The binder covers a surface where a helix and its adjoining loop lie beside a strand and a short helical turn, on an ATP-binding protein from Actinomycetes (the sequence may be a single domain of it).

Target sequence: MEVKIGVTDSSRELVISSAQTPDEVEKLVTTALSQGSDQPGLLSLTDEKGRRFLVQTAKIAYVEIGIADSRRVGFGIGSDAATGAS

The binder is a nanobody of 121 residues, whose variable loops are CDR1, CDR2 and CDR3.

Starting design: QVQLVESGGGSVQAGGSLRLSCAASGVTSNILNMGWFRQAPGKQREFVAAILIRDDGTYYADSVKGRFTITRDNAKNTMYLQMDSLKPEDTAVYYCNAFVLTYSRKFKPYWGQGTQVTVSS

Predicted complex (target, then binder):
Amino acid sequence: MEVKIGVTDSSRELVISSAQTPDEVEKLVTTALSQGSDQPGLLSLTDEKGRRFLVQTAKIAYVEIGIADSRRVGFGIGSDAATGAS
Amino acid sequence: QVQLVESGGGSVQAGGSLRLSCAASGVTSNILNMGWFRQAPGKQREFVAAILIRDDGTYYADSVKGRFTITRDNAKNTMYLQMDSLKPEDTAVYYCNAFVLTYSRKFKPYWGQGTQVTVSS
């Protein structure tokens, strides 16, 4: 399942492969955007390989969770952006 | 589309108080949270406070805890930031922010244009 993060002032899109369900990730993103962590203003997600991605919430243009996607749509565009960001 | 308009900024002496308002208009039924960020000249925009619409849970940056209070008025789709015991380091442009869940599982932020707060020593 893929999570896509658009970053302001960039045409790049972060694409994160998650082993969690869409509902689990939605809860994590909602919690992070509500600043319930010890690092307010940051969204932290971990991919299937254990890599952490930290994004300032002030820099987020959008977060999309596995809706518009087959994983294949993100391959040509989103994967290039995620490669640049991870 | 959500539109956010801040008001209530101004100049005060250190130790003084201000109350910021953020009015939301447009399609507001899917707002998940509202909050405040601030940006001083030459610095990155930083988180100040947020309120979850579902349960009115509030969150604050450590630098403002105990001095700032975020509240909201559902009837008017308006959020407030009461700022007490203001310090010169609170001087910044304050931006209202809201996150909206559009289409299933897409989160999108909206920003106001900002209101200036200046605290003189």

Numbering runs sequentially along each chain and follows no antibody scheme. The target's helix spans roughly Pro22 to Gln35, and its strand Ala61 to Ile65. All structures and binding effects here are computed, and none is measured. Each round alters the incumbent, the best design so far, and is compared with it.

## Round 1: Phe99His

What does Phe99His, in the binder's CDR3, do to the starting design?

Prediction: It ranks worse. Phe99 rests against the target's Leu33, whereas the histidine variant cannot be placed reliably. A smaller, more polar ring probably makes a poorer partner for leucine.

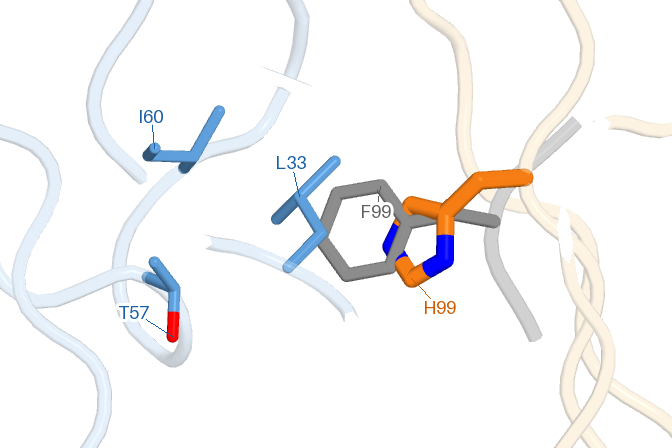
Phe99His near target Leu33, Thr57 and Ile60, with the old side chain gray, the new one orange and the target's residues blue. Throughout, dashed lines are the polar contacts of just the one model drawn; a bond that most other predictions lack is treated as absent in the text.

## Round 2: Phe107Gly

How does Phe107Gly, further along CDR3, fare?

Prediction: The variant ranks far worse. Phe107 bridges helix and strand, touching the target's Glu26, Val29, Leu33, Val63 and Ile65, and its backbone hydrogen-bonds to that of Val63. With glycine, no dependable binding mode emerges. Removing the ring likely empties a hydrophobic pocket and loosens the loop.

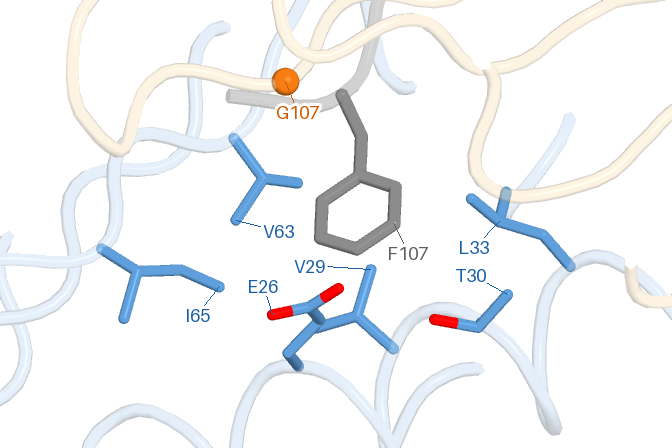
Phe107Gly among target Glu26, Val29, Leu33, Val63 and Ile65.

## Round 3: Arg105Asn and Pro109Thr

What follows when CDR3 takes Arg105Asn and Pro109Thr together?

Prediction: The pair ranks far worse, and its placement is uncertain. Arg105 forms salt bridges with the target's Asp23 and Glu26, touches Pro22 and Ile65, and shares a backbone hydrogen bond with Ile65. Pro109 lies against target Ile60 and Ala61. Asparagine gives up charge and reach, and threonine gives up rigidity, but their effects cannot be separated here.

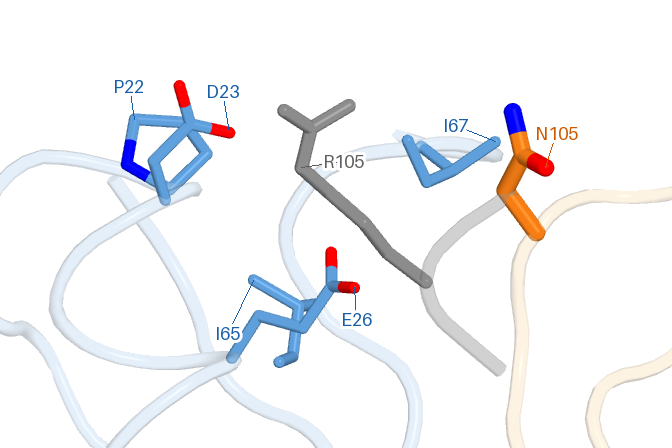
Arg105Asn, laid onto the earlier design's pose, near target Pro22, Asp23, Glu26 and Ile65.

## Round 4: Thr28Ile and Leu52Asp

What comes of combining Thr28Ile in CDR1 with Leu52Asp in CDR2?

Prediction: This design ranks better and becomes the incumbent. Neither residue at position 28 keeps steady contact with the target. Leu52 leans on the target's Ser34, while Asp52 only grazes Thr30 and Ser34, and the binder's Ala50 now meets Ser34. Binder Asn33 loses its hydrogen bond to the Leu33 backbone, Tyr59 leaves target Gly36, and Pro109 leaves target Ile60. Aspartate may suit this polar edge, but the contacts do not explain the gain, and neither substitution can be credited alone.

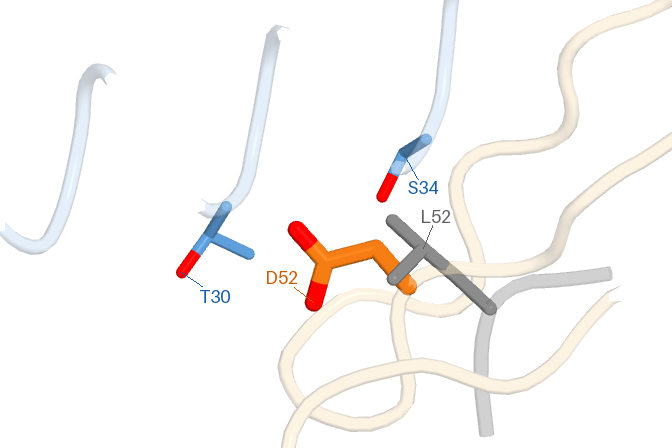
Leu52Asp beside target Thr30 and Ser34.

## Round 5: Arg105Gly

Where does Arg105Gly, in CDR3, stand against the new incumbent?

Prediction: It ranks far worse. In this incumbent's model, Arg105 shows only its packing and backbone hydrogen bond with the target's Ile65, without the salt bridges. Glycine leaves the complex poorly defined, perhaps because it removes the side chain and makes the backbone more flexible.

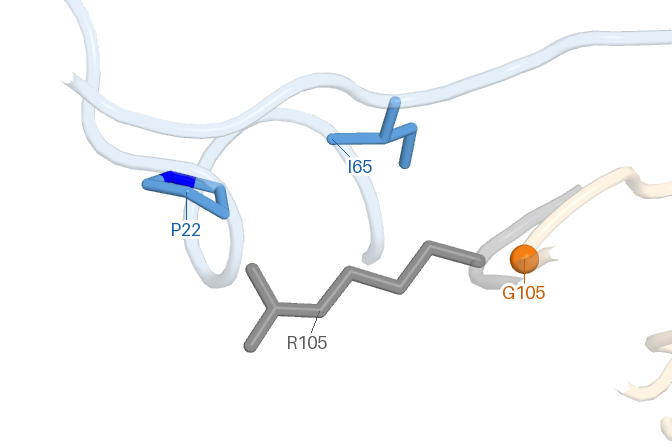
Arg105Gly near target Pro22 and Ile65.

## Round 6: Arg105Ser

What happens with Arg105Ser, which puts a small polar residue there?

Prediction: Serine ranks far worse. It retains the backbone hydrogen bond to the target's Ile65 but loses arginine's packing against that residue. The backbone link evidently needs support from a suitable side chain.

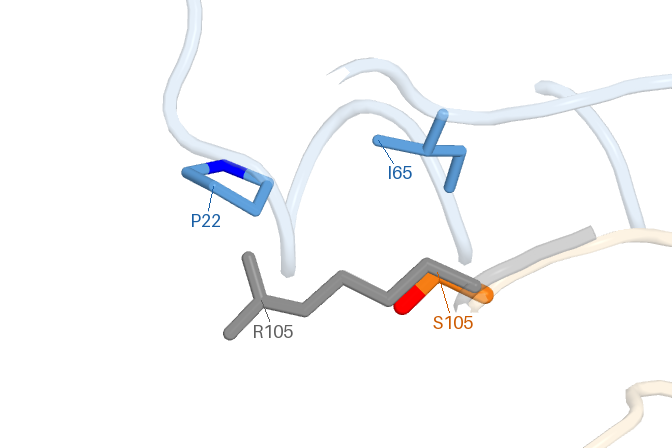
Arg105Ser near target Pro22 and Ile65.

## Round 7: Arg105Tyr

How does an aromatic ring do at that position, in Arg105Tyr?

Prediction: Tyrosine ranks worse, though by less than glycine or serine. It preserves arginine's contacts with the target's Ile65, reaches Pro22 and Glu26, and hydrogen-bonds to Asp23. Binder Asn33 also regains its bond to the Leu33 backbone. Length and hydrogen bonding may partly stand in for arginine, but a neutral ring cannot complement the nearby negative charges.

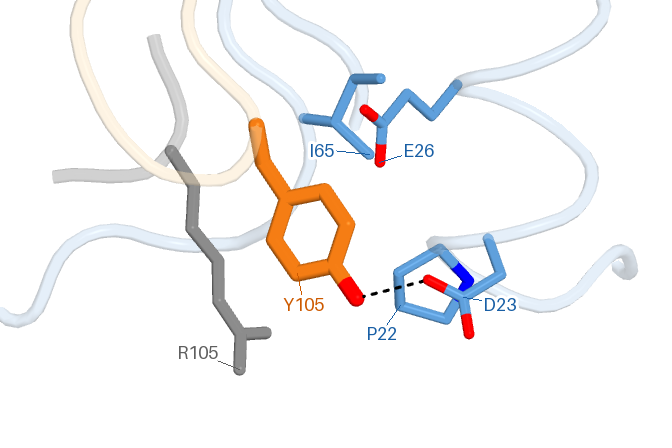
Arg105Tyr among target Pro22, Asp23, Glu26 and Ile65.

## Round 8: Phe99Asp

What is the effect of Phe99Asp, near the start of CDR3?

Prediction: The design ranks far worse. The incumbent's Phe99 contacts both Leu33 and Ile60 of the target, while the aspartate variant finds no convincing fit. Burying a charge against hydrophobic side chains is costly, which could explain a steeper fall than with histidine.

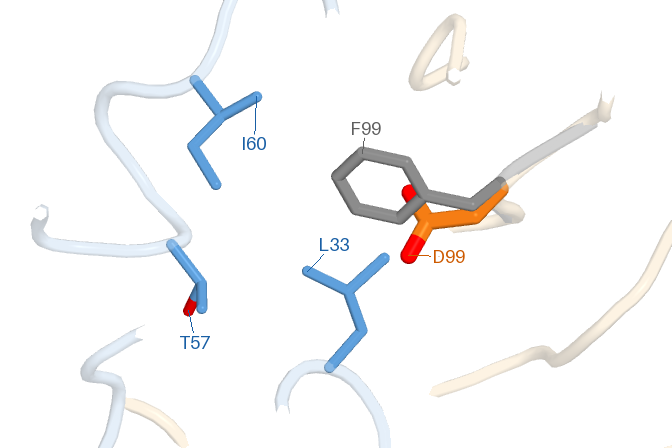
Phe99Asp, laid onto the earlier design's pose, near target Leu33, Thr57 and Ile60.

## Round 9: Phe107Leu

How does Phe107Leu, exchanging one hydrophobic CDR3 residue for another, compare?

Prediction: Leucine ranks far worse. Phenylalanine's fit among the target's Glu26, Val29, Leu33, Val63 and Ile65 gives way to an unresolved binding mode. Taken with glycine, this suggests that the pocket needs the size and flat shape of the ring as well as its hydrophobicity.

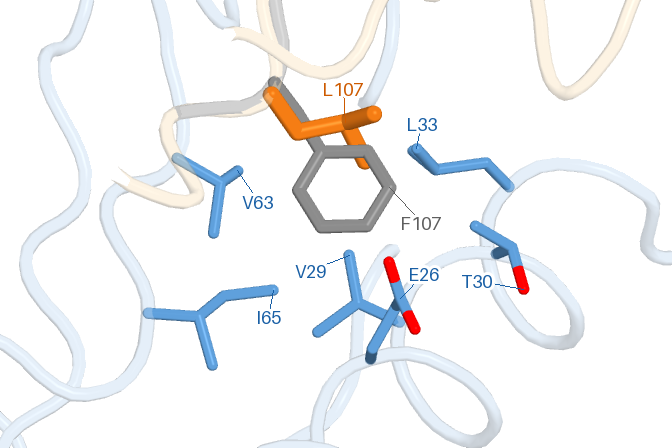
Phe107Leu among target Glu26, Val29, Leu33, Val63 and Ile65.

## Round 10: Arg105Leu

What does Arg105Leu, a nonpolar substitution in CDR3, bring?

Prediction: It ranks far worse. Leucine could in principle cover the target's Ile65 as arginine does, yet the variant's position on the target is doubtful. It probably offers too little to the acidic residues beyond.

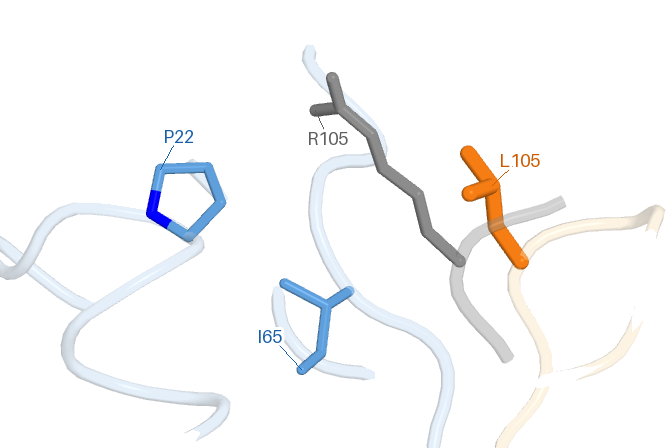
Arg105Leu, laid onto the earlier design's pose, near target Pro22 and Ile65.

## Round 11: Arg105Ile

And what of Arg105Ile, with a side chain that branches next to the backbone?

Prediction: Isoleucine also ranks far worse. Arginine's hold on the target's Ile65 is replaced by no trustworthy arrangement. Such branching generally suits strands, but it seems no compensation for lost length and charge.

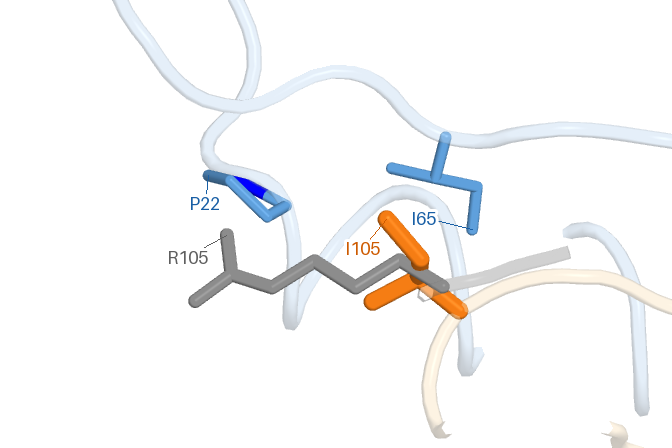
Arg105Ile near target Pro22 and Ile65.

## Round 12: Val100Thr

How does the design respond to Val100Thr, which swaps a methyl for a hydroxyl in CDR3?

Prediction: It ranks better, and Thr100 is carried forward. Neither valine nor threonine steadily touches the target. Elsewhere, binder Asn33 recovers its hydrogen bond to the Leu33 backbone, Phe47 meets target Gln35, and Ala50 shifts from target Ser34 to Gln35. The benefit is presumably indirect, perhaps through the way CDR3 sits.

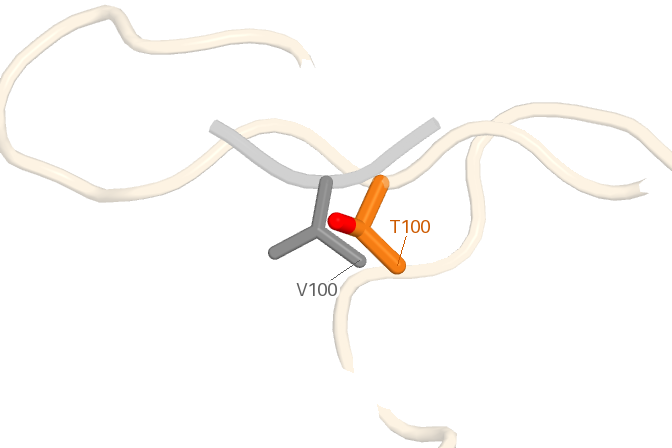
Val100Thr, with no target residue close enough to be drawn.

## Round 13: Leu32Val

What results from Leu32Val, which shortens a CDR1 side chain?

Prediction: Valine ranks better and joins the incumbent. Leu32 presses on the target's Thr30, which Val32 merely brushes. Next door, binder Asn33 now nestles against target Leu33 and trades packing with Ser34 for a hydrogen bond to it. Binder Ala50 returns to Ser34, and both it and Phe47 leave Gln35. The smaller residue may let CDR1 settle more comfortably against the helix.

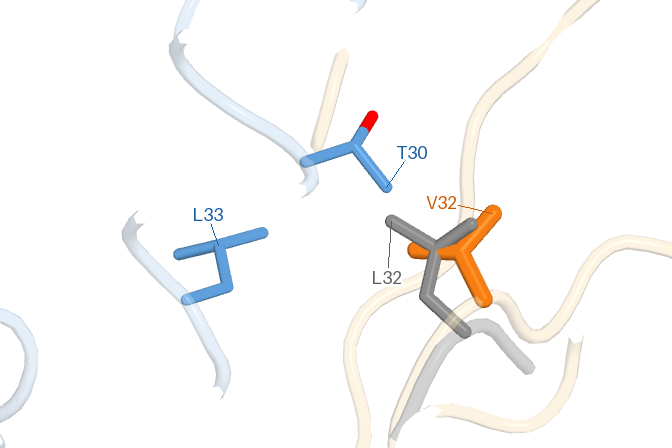
Leu32Val beside target Thr30 and Leu33.

## Round 14: Tyr59Gln

How does Tyr59Gln, in CDR2, change the ranking?

Prediction: The variant ranks worse. Like tyrosine, glutamine lies against the target's Ser34 and Gln35, and it adds hydrogen bonds to the backbones of Ala32, Leu33, Ser34 and Gly41. The binder's Phe37, Asp52 and Asp55 gain contacts too, but its Asn33 loses the bond to Ser34 and its Arg54 leaves target Thr30. The contacts do not readily explain the decline, though new hydrogen bonds may gain little when they only replace bonds to water.

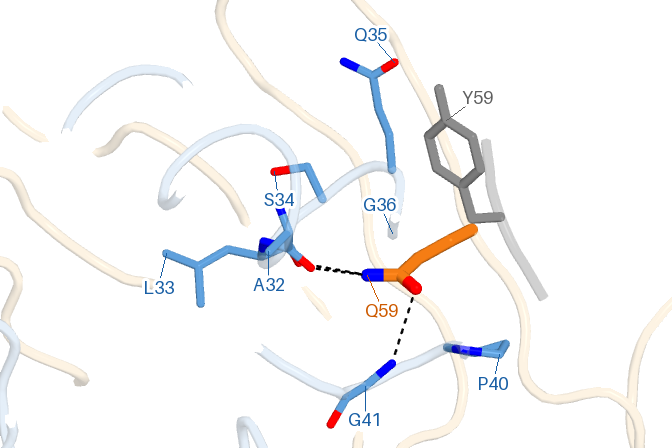
Tyr59Gln near target Ala32, Leu33, Ser34, Gln35 and Gly41.

## Round 15: Phe99Trp and Lys106Arg

What happens when Phe99Trp and Lys106Arg enlarge two CDR3 residues?

Prediction: Together they rank far worse. Trp99 keeps phenylalanine's contacts with the target's Leu33 and Ile60. Lys106 lies along target Tyr62 and Glu64, and Arg106 stays on Tyr62 while forming a salt bridge with Glu64. However, binder Phe47 loses target Gly41, and Arg54 and Phe107 lose target Thr30. Extra bulk may nudge the binder out of place, though neither substitution can be singled out.

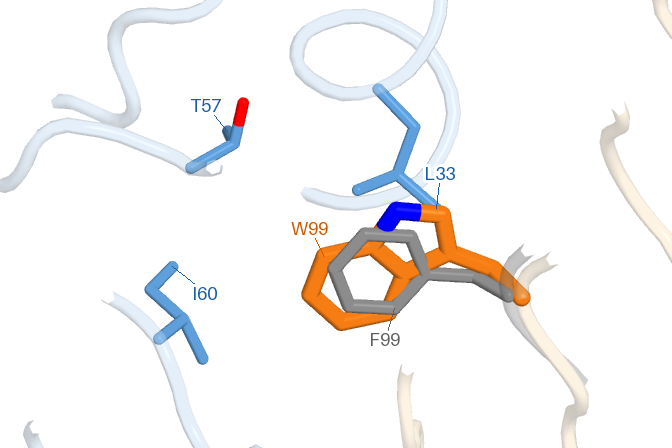
Phe99Trp near target Leu33, Thr57 and Ile60.

## Round 16: Val32Thr

How does Val32Thr, a methyl-to-hydroxyl swap in CDR1, turn out?

Prediction: Threonine ranks far worse. Val32 skims the target's Thr30 and Thr32 skims Ser34, a difference too faint to explain the drop. Since leucine and valine both serve better, a nonpolar side chain here may support the loop's own shape.

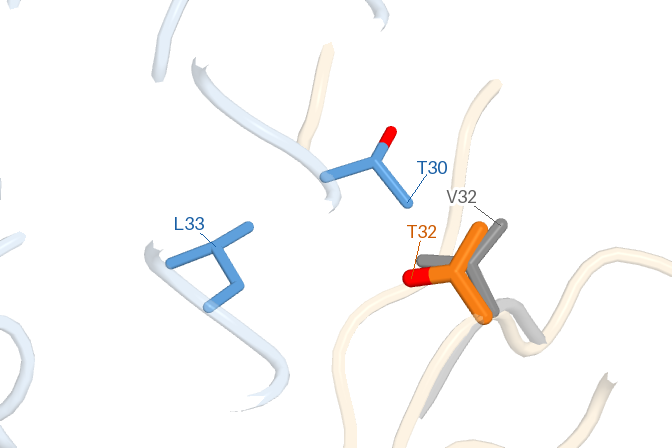
Val32Thr beside target Thr30 and Leu33.

## Round 17: Arg105Ser

What does Arg105Ser do in CDR3 now that the incumbent carries Val32 and Thr100?

Prediction: Once again it ranks far worse. Here Arg105 touches the target's Pro22 and forms salt bridges with Asp23 and Glu26. Serine keeps the packing and backbone bond with Ile65 but reaches none of those helix residues, which points to the value of a long, positive side chain.

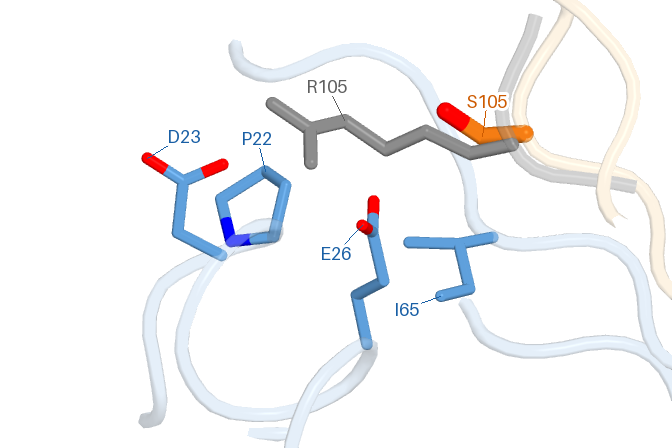
Arg105Ser near target Pro22, Asp23, Glu26 and Ile65.

## What this target wants

The best design overall is the incumbent from round 13, carrying Thr28Ile, Leu32Val, Leu52Asp and Val100Thr. It ranks far better than the start, and its interface is predicted with confidence.

Final design: QVQLVESGGGSVQAGGSLRLSCAASGVISNIVNMGWFRQAPGKQREFVAAIDIRDDGTYYADSVKGRFTITRDNAKNTMYLQMDSLKPEDTAVYYCNAFTLTYSRKFKPYWGQGTQVTVSS

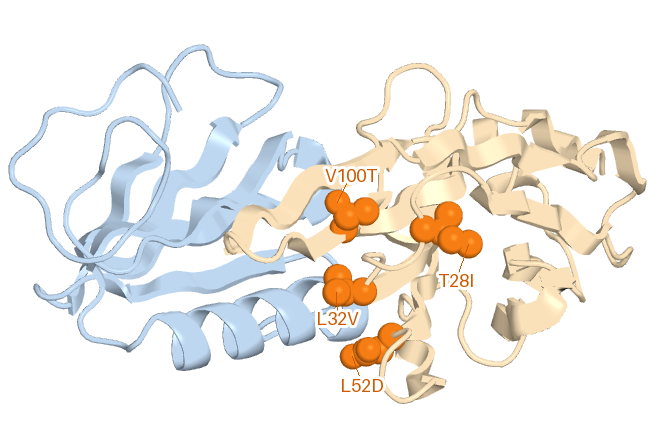
The whole final complex, with the target pale blue, the binder pale orange and the side chains that differ from the start as orange spheres.

The predictions favor a CDR3 that pairs its backbone with the target's Val63 and Ile65 while its side chains reach the helix. They favor phenylalanine at binder position 107, between helix and strand, phenylalanine at 99, against target Leu33 and Ile60, and arginine at 105, facing target Asp23 and Glu26. Lys106 and Pro109 line the strand, though neither is tested alone.

Around that core, they favor binder Tyr59 at the helix end and a small nonpolar residue at 32, with Asn33 bonding to target Leu33 and Ser34. Framework residues Phe37, Arg45 and Trp111 cover target Ala58, and Phe47 covers Pro40 and Gly41. The gains come from positions with little or no target contact: Val32, Thr100, and Ile28 with Asp52 as a pair.

The predictions disfavor shrinking Phe107, putting polarity at 99 or 32, removing the length or charge of Arg105, and enlarging 99 and 106 together. Extra hydrogen bonds or salt bridges do not by themselves ensure better predicted binding.